Refining a nanobody against an Exiguobacterium polysaccharide deacetylase family protein

The surface this nanobody covers is built mostly from loops, with a few helical residues alongside. It mixes aromatic rings, a proline and a methionine with acidic and basic side chains, and it belongs to a polysaccharide deacetylase family protein from Exiguobacterium. Nothing here has been assayed: all structures and effects on binding are a model's predictions.

Target sequence: MFTPEQQSITTGKSITEVPVVNMEKARVEKWNGVTKKVAYLTFEDGPSALTPDLLRTLDQLQTRATFFYLGSQVEAFPQEVKATAKAGHYIGLHGETHDYDTLYEKGKYVSEMQSVQKKIHELTKLTPHLTRPPYGSDPGITKKMASAIHSADFRVWDWSIDSMDWYYKDSAKEVANTVIRRAERPFEIILLHEQPQAIKALPAIVAGLQKKGYQFAIYDEDFHIPYNFTQHSNL

Starting nanobody: QVQLQESGGGLVQPGGSLRLSCAASGTGDPFYRSGWYRQAPGKERELVASILYDGIIKYAESVEGRFTISRDNVKNTLYLQMNSLKPEDTAMYYCRDDSGMSWGQGTQVTVSS

Modelled complex:
């Protein structure tokens, strides 16, 4: 029986049937009797001068992504923030300073995320709660800090695949190959940056993951799946 | 597909030194975000040392000044140089892969007189 209008990748509700993901065993789970794999393209450190090119490329690929914006970049590129929201991408929070000591040793994680949240709200009227910790959540987010983050109504996503676009600066092919080679779990969160090699790699990444059975989605605050290096389930 | 193998542990007297190694196999990618952890009997696993993306290194307070973490991207190997070892350093030592979700099998370090 065909059900019209199953939630598509482009609607941002690709996992409305809520899969059960066992991170310890890497098992593939099914929805309604069908094996399903979901991939999230995520981009850190934007917006930037490259955001228009990135948004155009994603539009051409009919794919949406999850962004983690820095407050200083939001101030510098407000029109790009608005364009990203209007295009239907998810805009999450990446803090203000991208400074390890400020965020984790001085304990400013929550205040920095609240600050960038306000800036995004002023531009878009959205109030996102998903954060991406600069440098990843481990070791910086302690148990005490995790409790504070949860109490402030924030969530935390690290990544399952690093594209290594920061390493393969002149090779979109190596960026794409790294992502495709590492994709094997039913739930993948792909780390990318707003860089020319990453943007150029996107067509190959999308095609390669689709060939491996992946559908693309954006983060959905109504169906948060915890994924962080600390493995705290409340984040 | 990444397999981690720790080595270099053993029995050593207080004040001695050991160098732990963690070799990654099954991939050609370099270490870039990695670390060493340890677990003593009856205790939770704890951070010992880590190297982050841009070369930021963090040490547990209990080992700072005595332990040195390093990596060799040509050999795809992570190291922990442990000097001035104390009985309190006795534990199973584990390395962690780039994603933070894989652990090696561990190598035992025992410091006793």
């Amino acid at each position: 029986m065909f059900t019209p209008e199953q939630q598509s990748i482009t609607t941002g509700k690709s996992i409305t049937e809520v899969p059960v993901v066992n991170m310890e065993k890497a098992r593939v789970e099914k929805w309604n009797g069908v094996t399903k794999k979901v991939a999230y393209l995520t981009f850190e450190d934007g917006p930037s001068a490259l955001t228009p090119d990135l948004l155009r490329t994603l539009d051409q690929l009919q794919t949406r992504a999850t962004f983690f914006y820095l407050g200083s970049q939001v101030e510098a590129f407000p029109q790009e923030v608005k364009a990203t929201a209007k295009a239907g991408h998810y805009i999450g929070l990446h803090g203000e300073t991208h400074d390890y000591d400020t965020l984790y040793e001085k304990g400013k994680y929550v205040s920095e995320m609240q600050s960038v949240q306000k800036k995004i709200h002023e531009l878009t009227k959205l109030t996102p709660h998903l954060t991406r910790p600069p440098y990843g959540s481990d070791p910086g987010i302690t148990k005490k800090m995790a409790s504070a983050i949860h109490s402030a109504d924030f969530r935390v996503w690290d990544w399952s695949i690093d594209s290594m676009d920061w390493y393969y600066k002149d090779s979109a092919k190596e960026v794409a190959n790294t992502v495709i080679r590492r994709a094997e779990r039913p739930f993948e969160i792909i780390l990318l940056h707003e860089q020319p090699q990453a943007i150029k790699a996107l067509p190959a990444i999308v095609a390669g993951l689709q060939k491996k059975g992946y559908q693309f989605a954006i983060y959905d605050e109504d169906f948060h799946i915890p994924y962080n290096f600390t493995q705290h389930s409340n984040l | 597909q990444v397999q981690l193998q720790e080595s270099g542990g053993g029995l050593v007297q207080p004040g001695g030194s050991l160098r732990l190694s963690c070799a990654a196999s099954g991939t050609g990618d370099p270490f870039y975000r990695s670390g060493w952890y340890r677990q003593a009997p009856g205790k939770e696993r704890e951070l010992v040392a880590s190297i982050l993306y841009d070369g930021i290194i963090k040490y547990a307070e209990s080992v700072e000044g005595r332990f040195t973490i390093s990596r060799d991207n040509v050999k795809n190997t992570l190291y922990l140089q442990m000097n001035s070892l104390k009985p309190e350093d006795t534990a199973m030592y584990y390395c962690r892969d780039d994603s933070g979700m894989s652990w090696g099998q561990g190598t035992q370090v025992t410091v006793s007189s």

Residues are numbered sequentially along each chain, without an antibody numbering scheme. Each variant is made by mutating the parent, the best nanobody so far.

1. This variant has tryptophan in place of Leu52, aspartate in place of Lys58 and serine in place of Met101. In CDR2, Leu52 rests on target Tyr100 and Tyr135, while Lys58 touches target Tyr100 and forms salt bridges with target Asp101 and Glu105. In CDR3, Met101 meets target Tyr227 and Gln231. The calculation strongly disfavors the variant and finds no reliable pose. Aspartate facing two acids probably causes repulsion, though the other mutations may contribute.

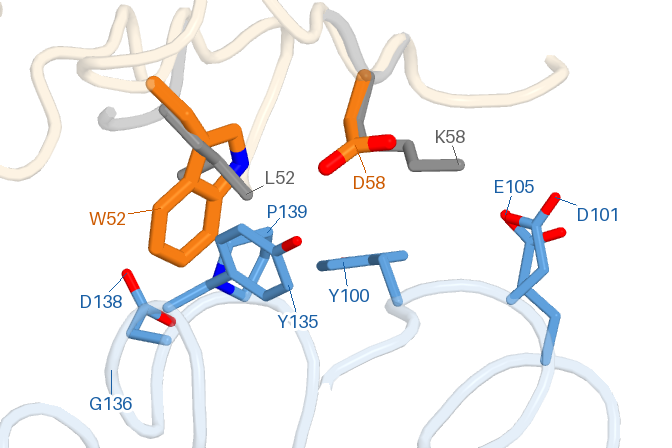
Tryptophan in place of Leu52 and aspartate in place of Lys58, overlaid on the parent's pose near target Tyr100, Asp101, Glu105 and Tyr135, with old side chains gray, new ones orange and target residues blue. Here and below, any dashes link polar atoms that lie close in one sampled model; only those that persist from model to model count as bonds in the text.

2. Glycine goes in place of Ile56, phenylalanine in place of Lys58 and asparagine in place of Ser99. Ile56, in CDR2, leans on target Tyr135, Lys58 pairs with the two acids, and Ser99, in CDR3, grazes target Trp159, Ser160 and Phe229. The combination is heavily disfavored, and its placement is uncertain. Losing a hydrophobic contact together with the salt bridges is a plausible cause.

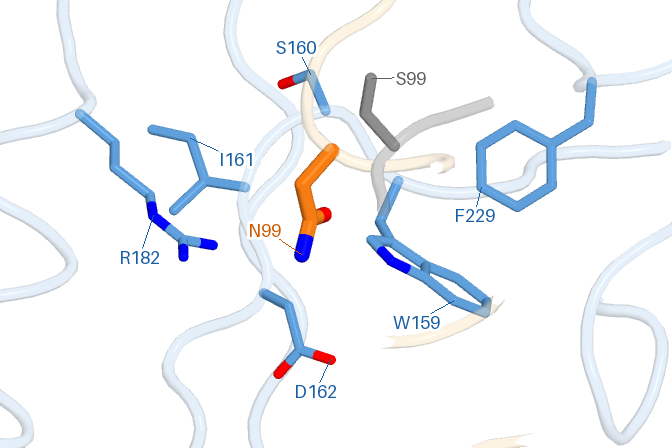
Asparagine in place of Ser99, overlaid on the parent's pose near target Trp159, Ser160 and Phe229.

3. The mutations are glycine in place of Pro30, phenylalanine in place of Leu52 and arginine in place of Met101. Pro30, in CDR1, contacts target Met164 and Tyr167, Leu52 the tyrosine pair, and Met101 target Tyr227 and Gln231. The calculation has no real preference, so the parent stays. Gly30 makes no lasting contact, and Phe52 adds target Pro139. Arg101 hydrogen-bonds to the backbone of target Ser160 and pairs with target Glu188, but lies near the like charge of target Arg185. Gains and losses may cancel.

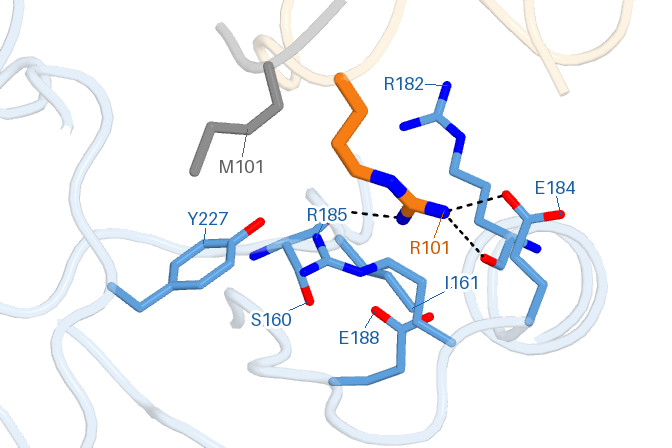
Arginine in place of Met101, near target Ser160, Arg185 and Glu188.

4. Phenylalanine in place of Leu52, against target Tyr100 and Tyr135, now comes alone. It is neither favored nor disfavored, and is not kept. The ring reaches target Pro139 and binder Asp54 settles against target Tyr135, but binder Lys58 loses its salt bridge to target Glu105, perhaps offsetting the extra packing.

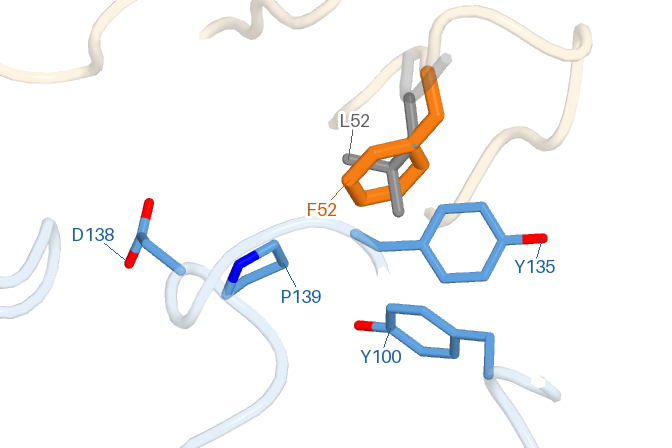
Phenylalanine in place of Leu52, among target Tyr100, Tyr135 and Pro139.

5. This variant carries isoleucine in place of Tyr53, arginine in place of Lys58 and tryptophan in place of Ser99. Tyr53, in CDR2, lies against target Tyr135 and Trp166, Lys58 holds the acid pair, and Ser99 only brushes the target. The calculation disfavors it by a wide margin, leaving no trustworthy pose. Arginine preserves the charge, so the lost aromatic ring or the bulky tryptophan may matter more, but neither is isolated.

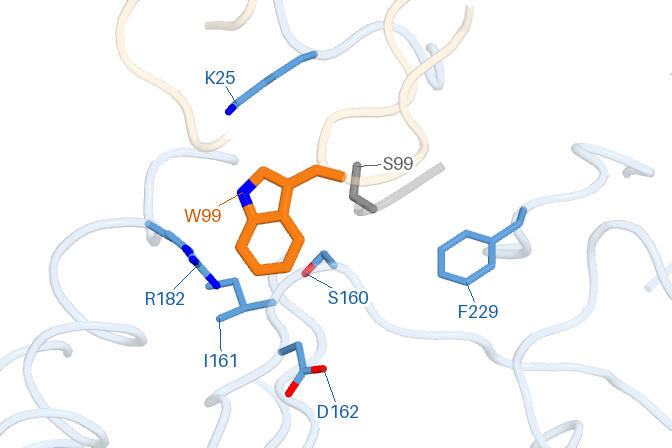
Tryptophan in place of Ser99, near target Ser160, Asp162, Arg182 and Phe229.

6. Next come phenylalanine in place of Tyr32 and arginine in place of Leu52. Tyr32, in CDR1, hydrogen-bonds to target Asp162 and touches target Met164 and Trp166, while Leu52 sits on the tyrosine pair. The variant is strongly disfavored and cannot be placed with confidence. It removes a hydrogen-bonding hydroxyl and puts a charge at a hydrophobic contact, and either could be costly.

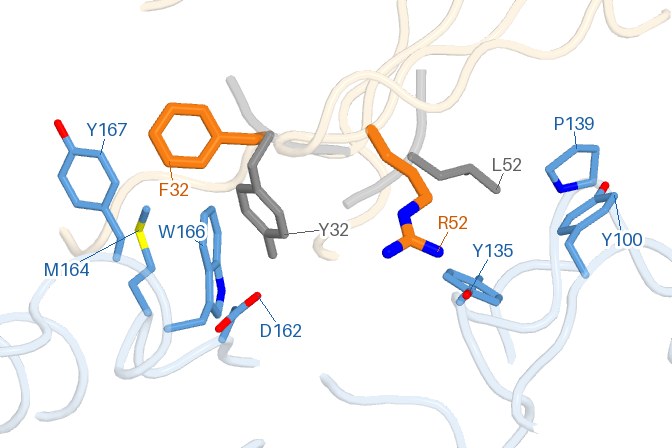
Phenylalanine in place of Tyr32 and arginine in place of Leu52, overlaid on the parent's pose near target Tyr100, Tyr135, Asp162 and Trp166.

7. CDR2 receives methionine in place of Ser50, which skims target Pro139, and leucine in place of Ile56, which contacts target Tyr135. The calculation favors this variant, and it becomes the parent. Met50 lies against target Asp138, Leu56 shifts to target Tyr100, and binder Arg33 gains a salt bridge to target Asp138, although CDR3 gives up some contact. Fuller packing by CDR2 may explain the gain, with neither mutation singled out.

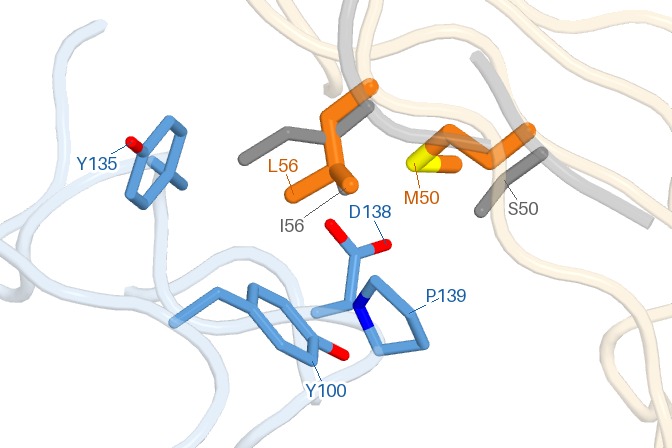
Leucine in place of Ile56 and methionine in place of Ser50, beside target Tyr100, Tyr135, Asp138 and Pro139.

8. Serine goes in place of Thr27, and asparagine in place of both Leu52 and Ser99. In this parent, Thr27 of CDR1 touches target Arg181, Leu52 contacts target Tyr100, Tyr135 and Pro139, and Ser99 grazes target Ser160 and Arg185. The result is sharply disfavored, with no dependable pose. A small polar amide at position 52 probably suits those rings poorly, though it does not act alone here.

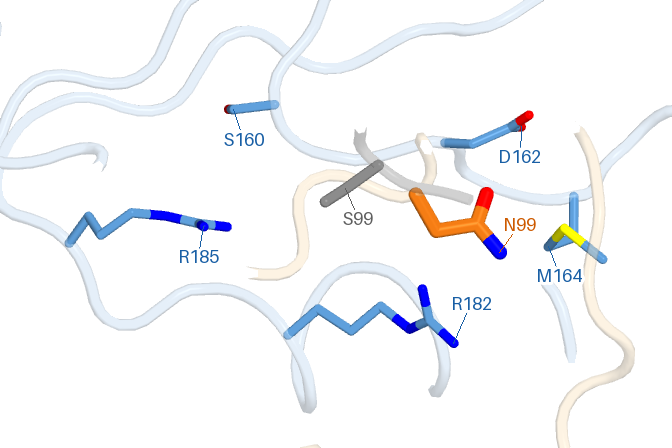
Asparagine in place of Ser99, near target Ser160, Asp162 and Arg185.

9. Phenylalanine goes in place of Leu52 by itself, with the leucine now touching target Tyr100, Tyr135 and Pro139. The mutation is favored and carried forward. Phe52 keeps the same partners, while binder Met50 gains target Pro139 and binder Leu56 gains target Tyr135, and some CDR1 contacts lapse. Since the same mutation is neutral in variant 4, its benefit appears to depend on the new neighbors at positions 50 and 56.

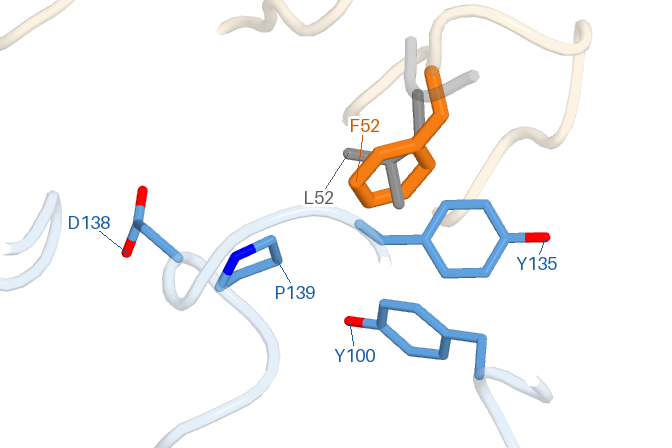
Phenylalanine in place of Leu52, with target Tyr100, Tyr135, Asp138 and Pro139.

10. CDR3 takes phenylalanine in place of Asp98, threonine in place of Gly100 and glutamine in place of Met101. Asp98 brushes target Trp159 and Phe229, Gly100 just reaches the latter, and Met101 rests on target Tyr227 and Gln231. The calculation disfavors the set. Phe98 meets target Phe229, but Thr100 finds no stable partner and Gln101 makes only glancing contacts. Binder Gln1 also loses its packing against target Glu184. These contacts do not reveal which mutation is responsible.

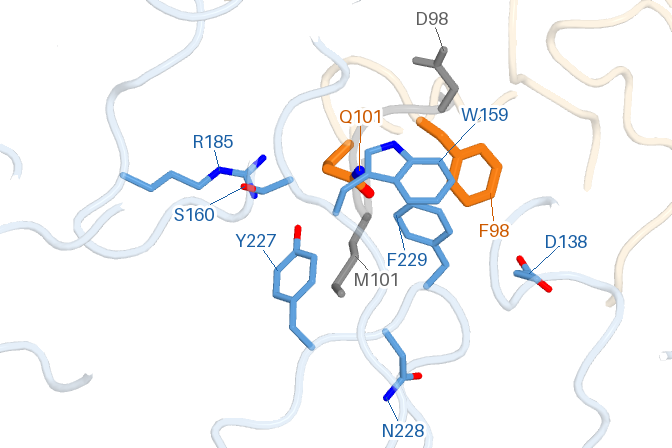
Glutamine in place of Met101 and phenylalanine in place of Asp98, near target Trp159, Tyr227 and Phe229.

11. The sole mutation is glycine in place of Pro30, which has no persistent target contact in this parent. The calculation is essentially indifferent, and the parent stands. Glycine makes no lasting contact either, suggesting that this interface depends little on the proline.

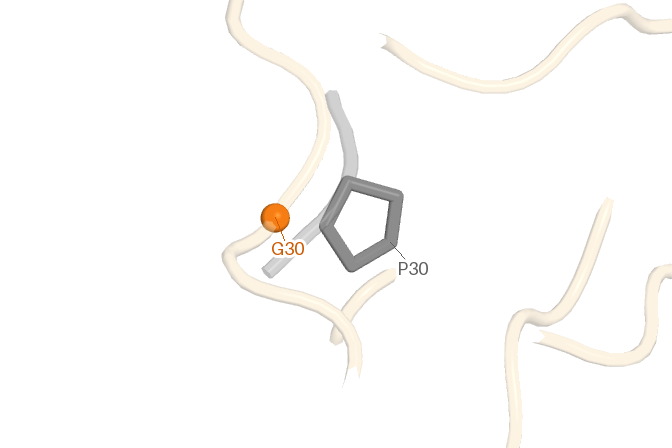
Glycine in place of Pro30, with no target residue close enough to draw.

12. This variant has tyrosine in place of Gly28, valine in place of Asp54 and phenylalanine in place of Gly100. Gly28, in CDR1, has no regular partner, Asp54, in CDR2, touches and hydrogen-bonds to target Tyr135, and Gly100 skims target Phe229. It is strongly disfavored. Neither new ring engages the target consistently, Val54 scarcely reaches target Tyr135, and binder Phe52 leaves target Pro139. The lost hydrogen bond is a likely cost, and replacing two glycines may also strain the loops.

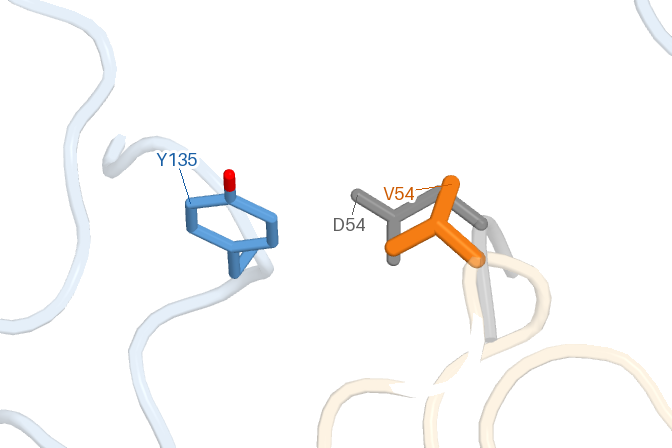
Valine in place of Asp54, beside target Tyr135.

13. Glycine in place of Pro30 is joined by leucine in place of Phe31 and glutamine in place of Met101. Neither CDR1 residue steadily touches the target, whereas Met101 contacts target Tyr227 and Gln231. Favored by the calculation, this becomes the parent. Gly30 and Leu31 stay unengaged, and Gln101 only grazes target Arg185 and Tyr227. Elsewhere, binder Arg33 regains its salt bridge to target Asp138 and binder Ser99 settles on target Phe229, while links to target Arg181 and Glu184 disappear. The mutated residues' contacts do not explain the gain, which may be indirect.

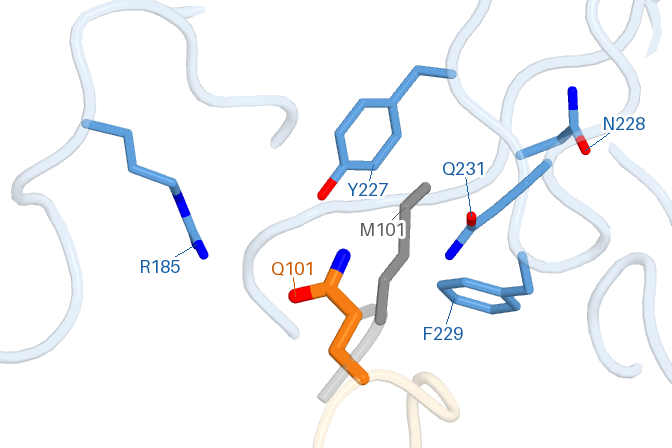
Glutamine in place of Met101, near target Arg185, Tyr227 and Gln231.

14. Here arginine goes in place of Lys58, tyrosine in place of Arg96 and isoleucine in place of Ser99. Lys58 pairs with target Asp101 and Glu105, Arg96 of CDR3 pairs with target Asp138, and Ser99 touches target Phe229. The variant is disfavored. Arg58 keeps target Tyr100 and Asp101 but misses target Glu105, and Tyr96 has no lasting contact. Ile99 moves to target Asp162 and Met164, with a backbone hydrogen bond to target Arg182. Binder Arg33 also loses its salt bridge, so weaker charge pairing probably outweighs the new contacts.

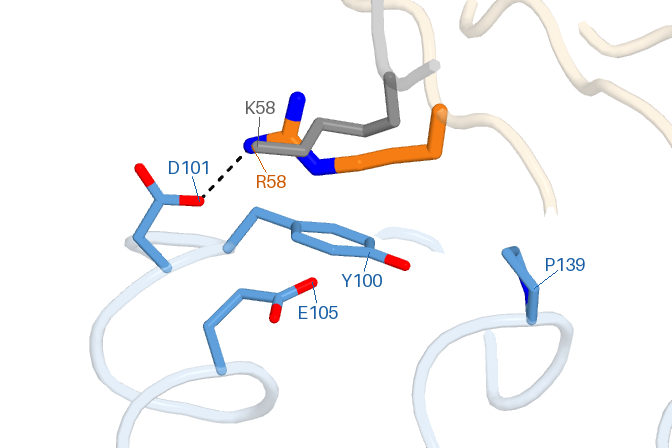
Arginine in place of Lys58, near target Tyr100, Asp101 and Glu105.

15. The mutations are isoleucine in place of Gly28, serine in place of Met50 and phenylalanine in place of Asp98. Gly28 brushes target Arg182, Met50 rests on target Pro139, and Asp98 has no stable partner. The calculation favors the variant, and it is kept. Ile28 lies against target Met164 and Tyr167, and Phe98 covers target Asp138 and Pro139. Ser50 makes no steady contact, and binder Arg33 loses its salt bridge. The new hydrophobic contacts plausibly repay these losses, with Phe98 taking over the proline from Met50.

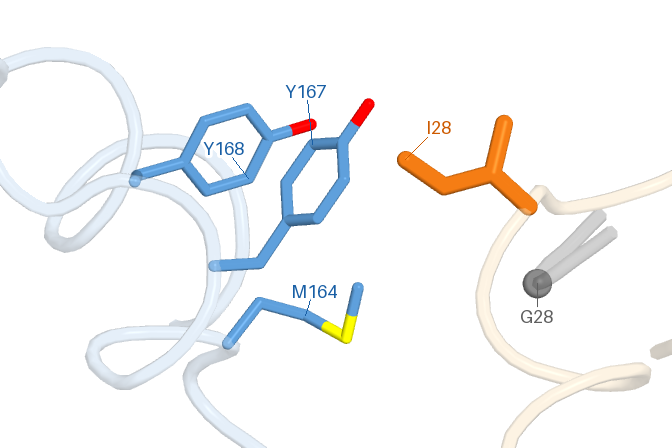
Isoleucine in place of Gly28, with the old binder overlaid on the new pose near target Met164, Tyr167 and Tyr168.

Variant 15 is the best design overall, and the calculation favors it greatly over the start, with a confidently predicted interface. It carries Ile28, Gly30, Leu31, Phe52, Leu56, Phe98 and Gln101, while position 50 is serine again.

Final nanobody: QVQLQESGGGLVQPGGSLRLSCAASGTIDGLYRSGWYRQAPGKERELVASIFYDGLIKYAESVEGRFTISRDNVKNTLYLQMNSLKPEDTAMYYCRDFSGQSWGQGTQVTVSS

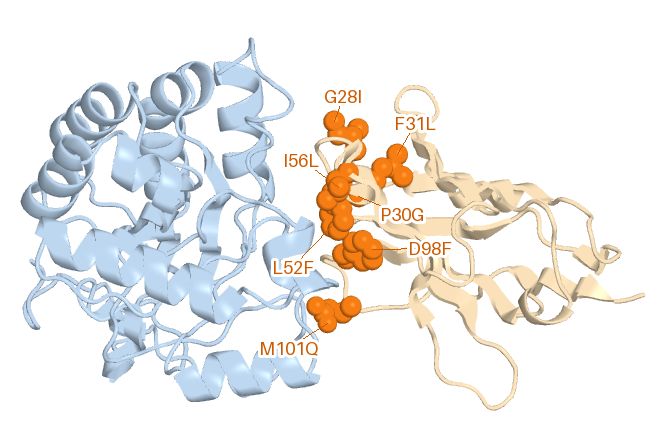
The whole final complex, with the target pale blue, the binder pale orange and side chains that differ from the start as orange spheres.

Against this target, the predictions favor a hydrophobic CDR2 face over target Tyr100, Tyr135 and Pro139. Binder Phe52 and Leu56 supply it, helped by framework Leu47, while Tyr53 extends to target Trp166. Polar partners border that face: binder Asp54 hydrogen-bonds to target Tyr135, Lys58 pairs with target Asp101, and Arg33 bonds to the backbone of target Tyr135 and Asp138. A second patch, target Met164, Trp166 and Tyr167, takes aliphatic Ile28 and aromatic Tyr32 from the binder. Binder Phe98 and Gln101 seem to depend on context, since each appears in both favored and disfavored variants.

The predictions go against variants that put a polar or charged residue at binder position 52, strip the side chain from 56, or replace Tyr32, Tyr53, Asp54, Lys58, Arg96 or the small Ser99. Each of these cautions comes from mutations made in combination, so the cost of any single one remains uncertain.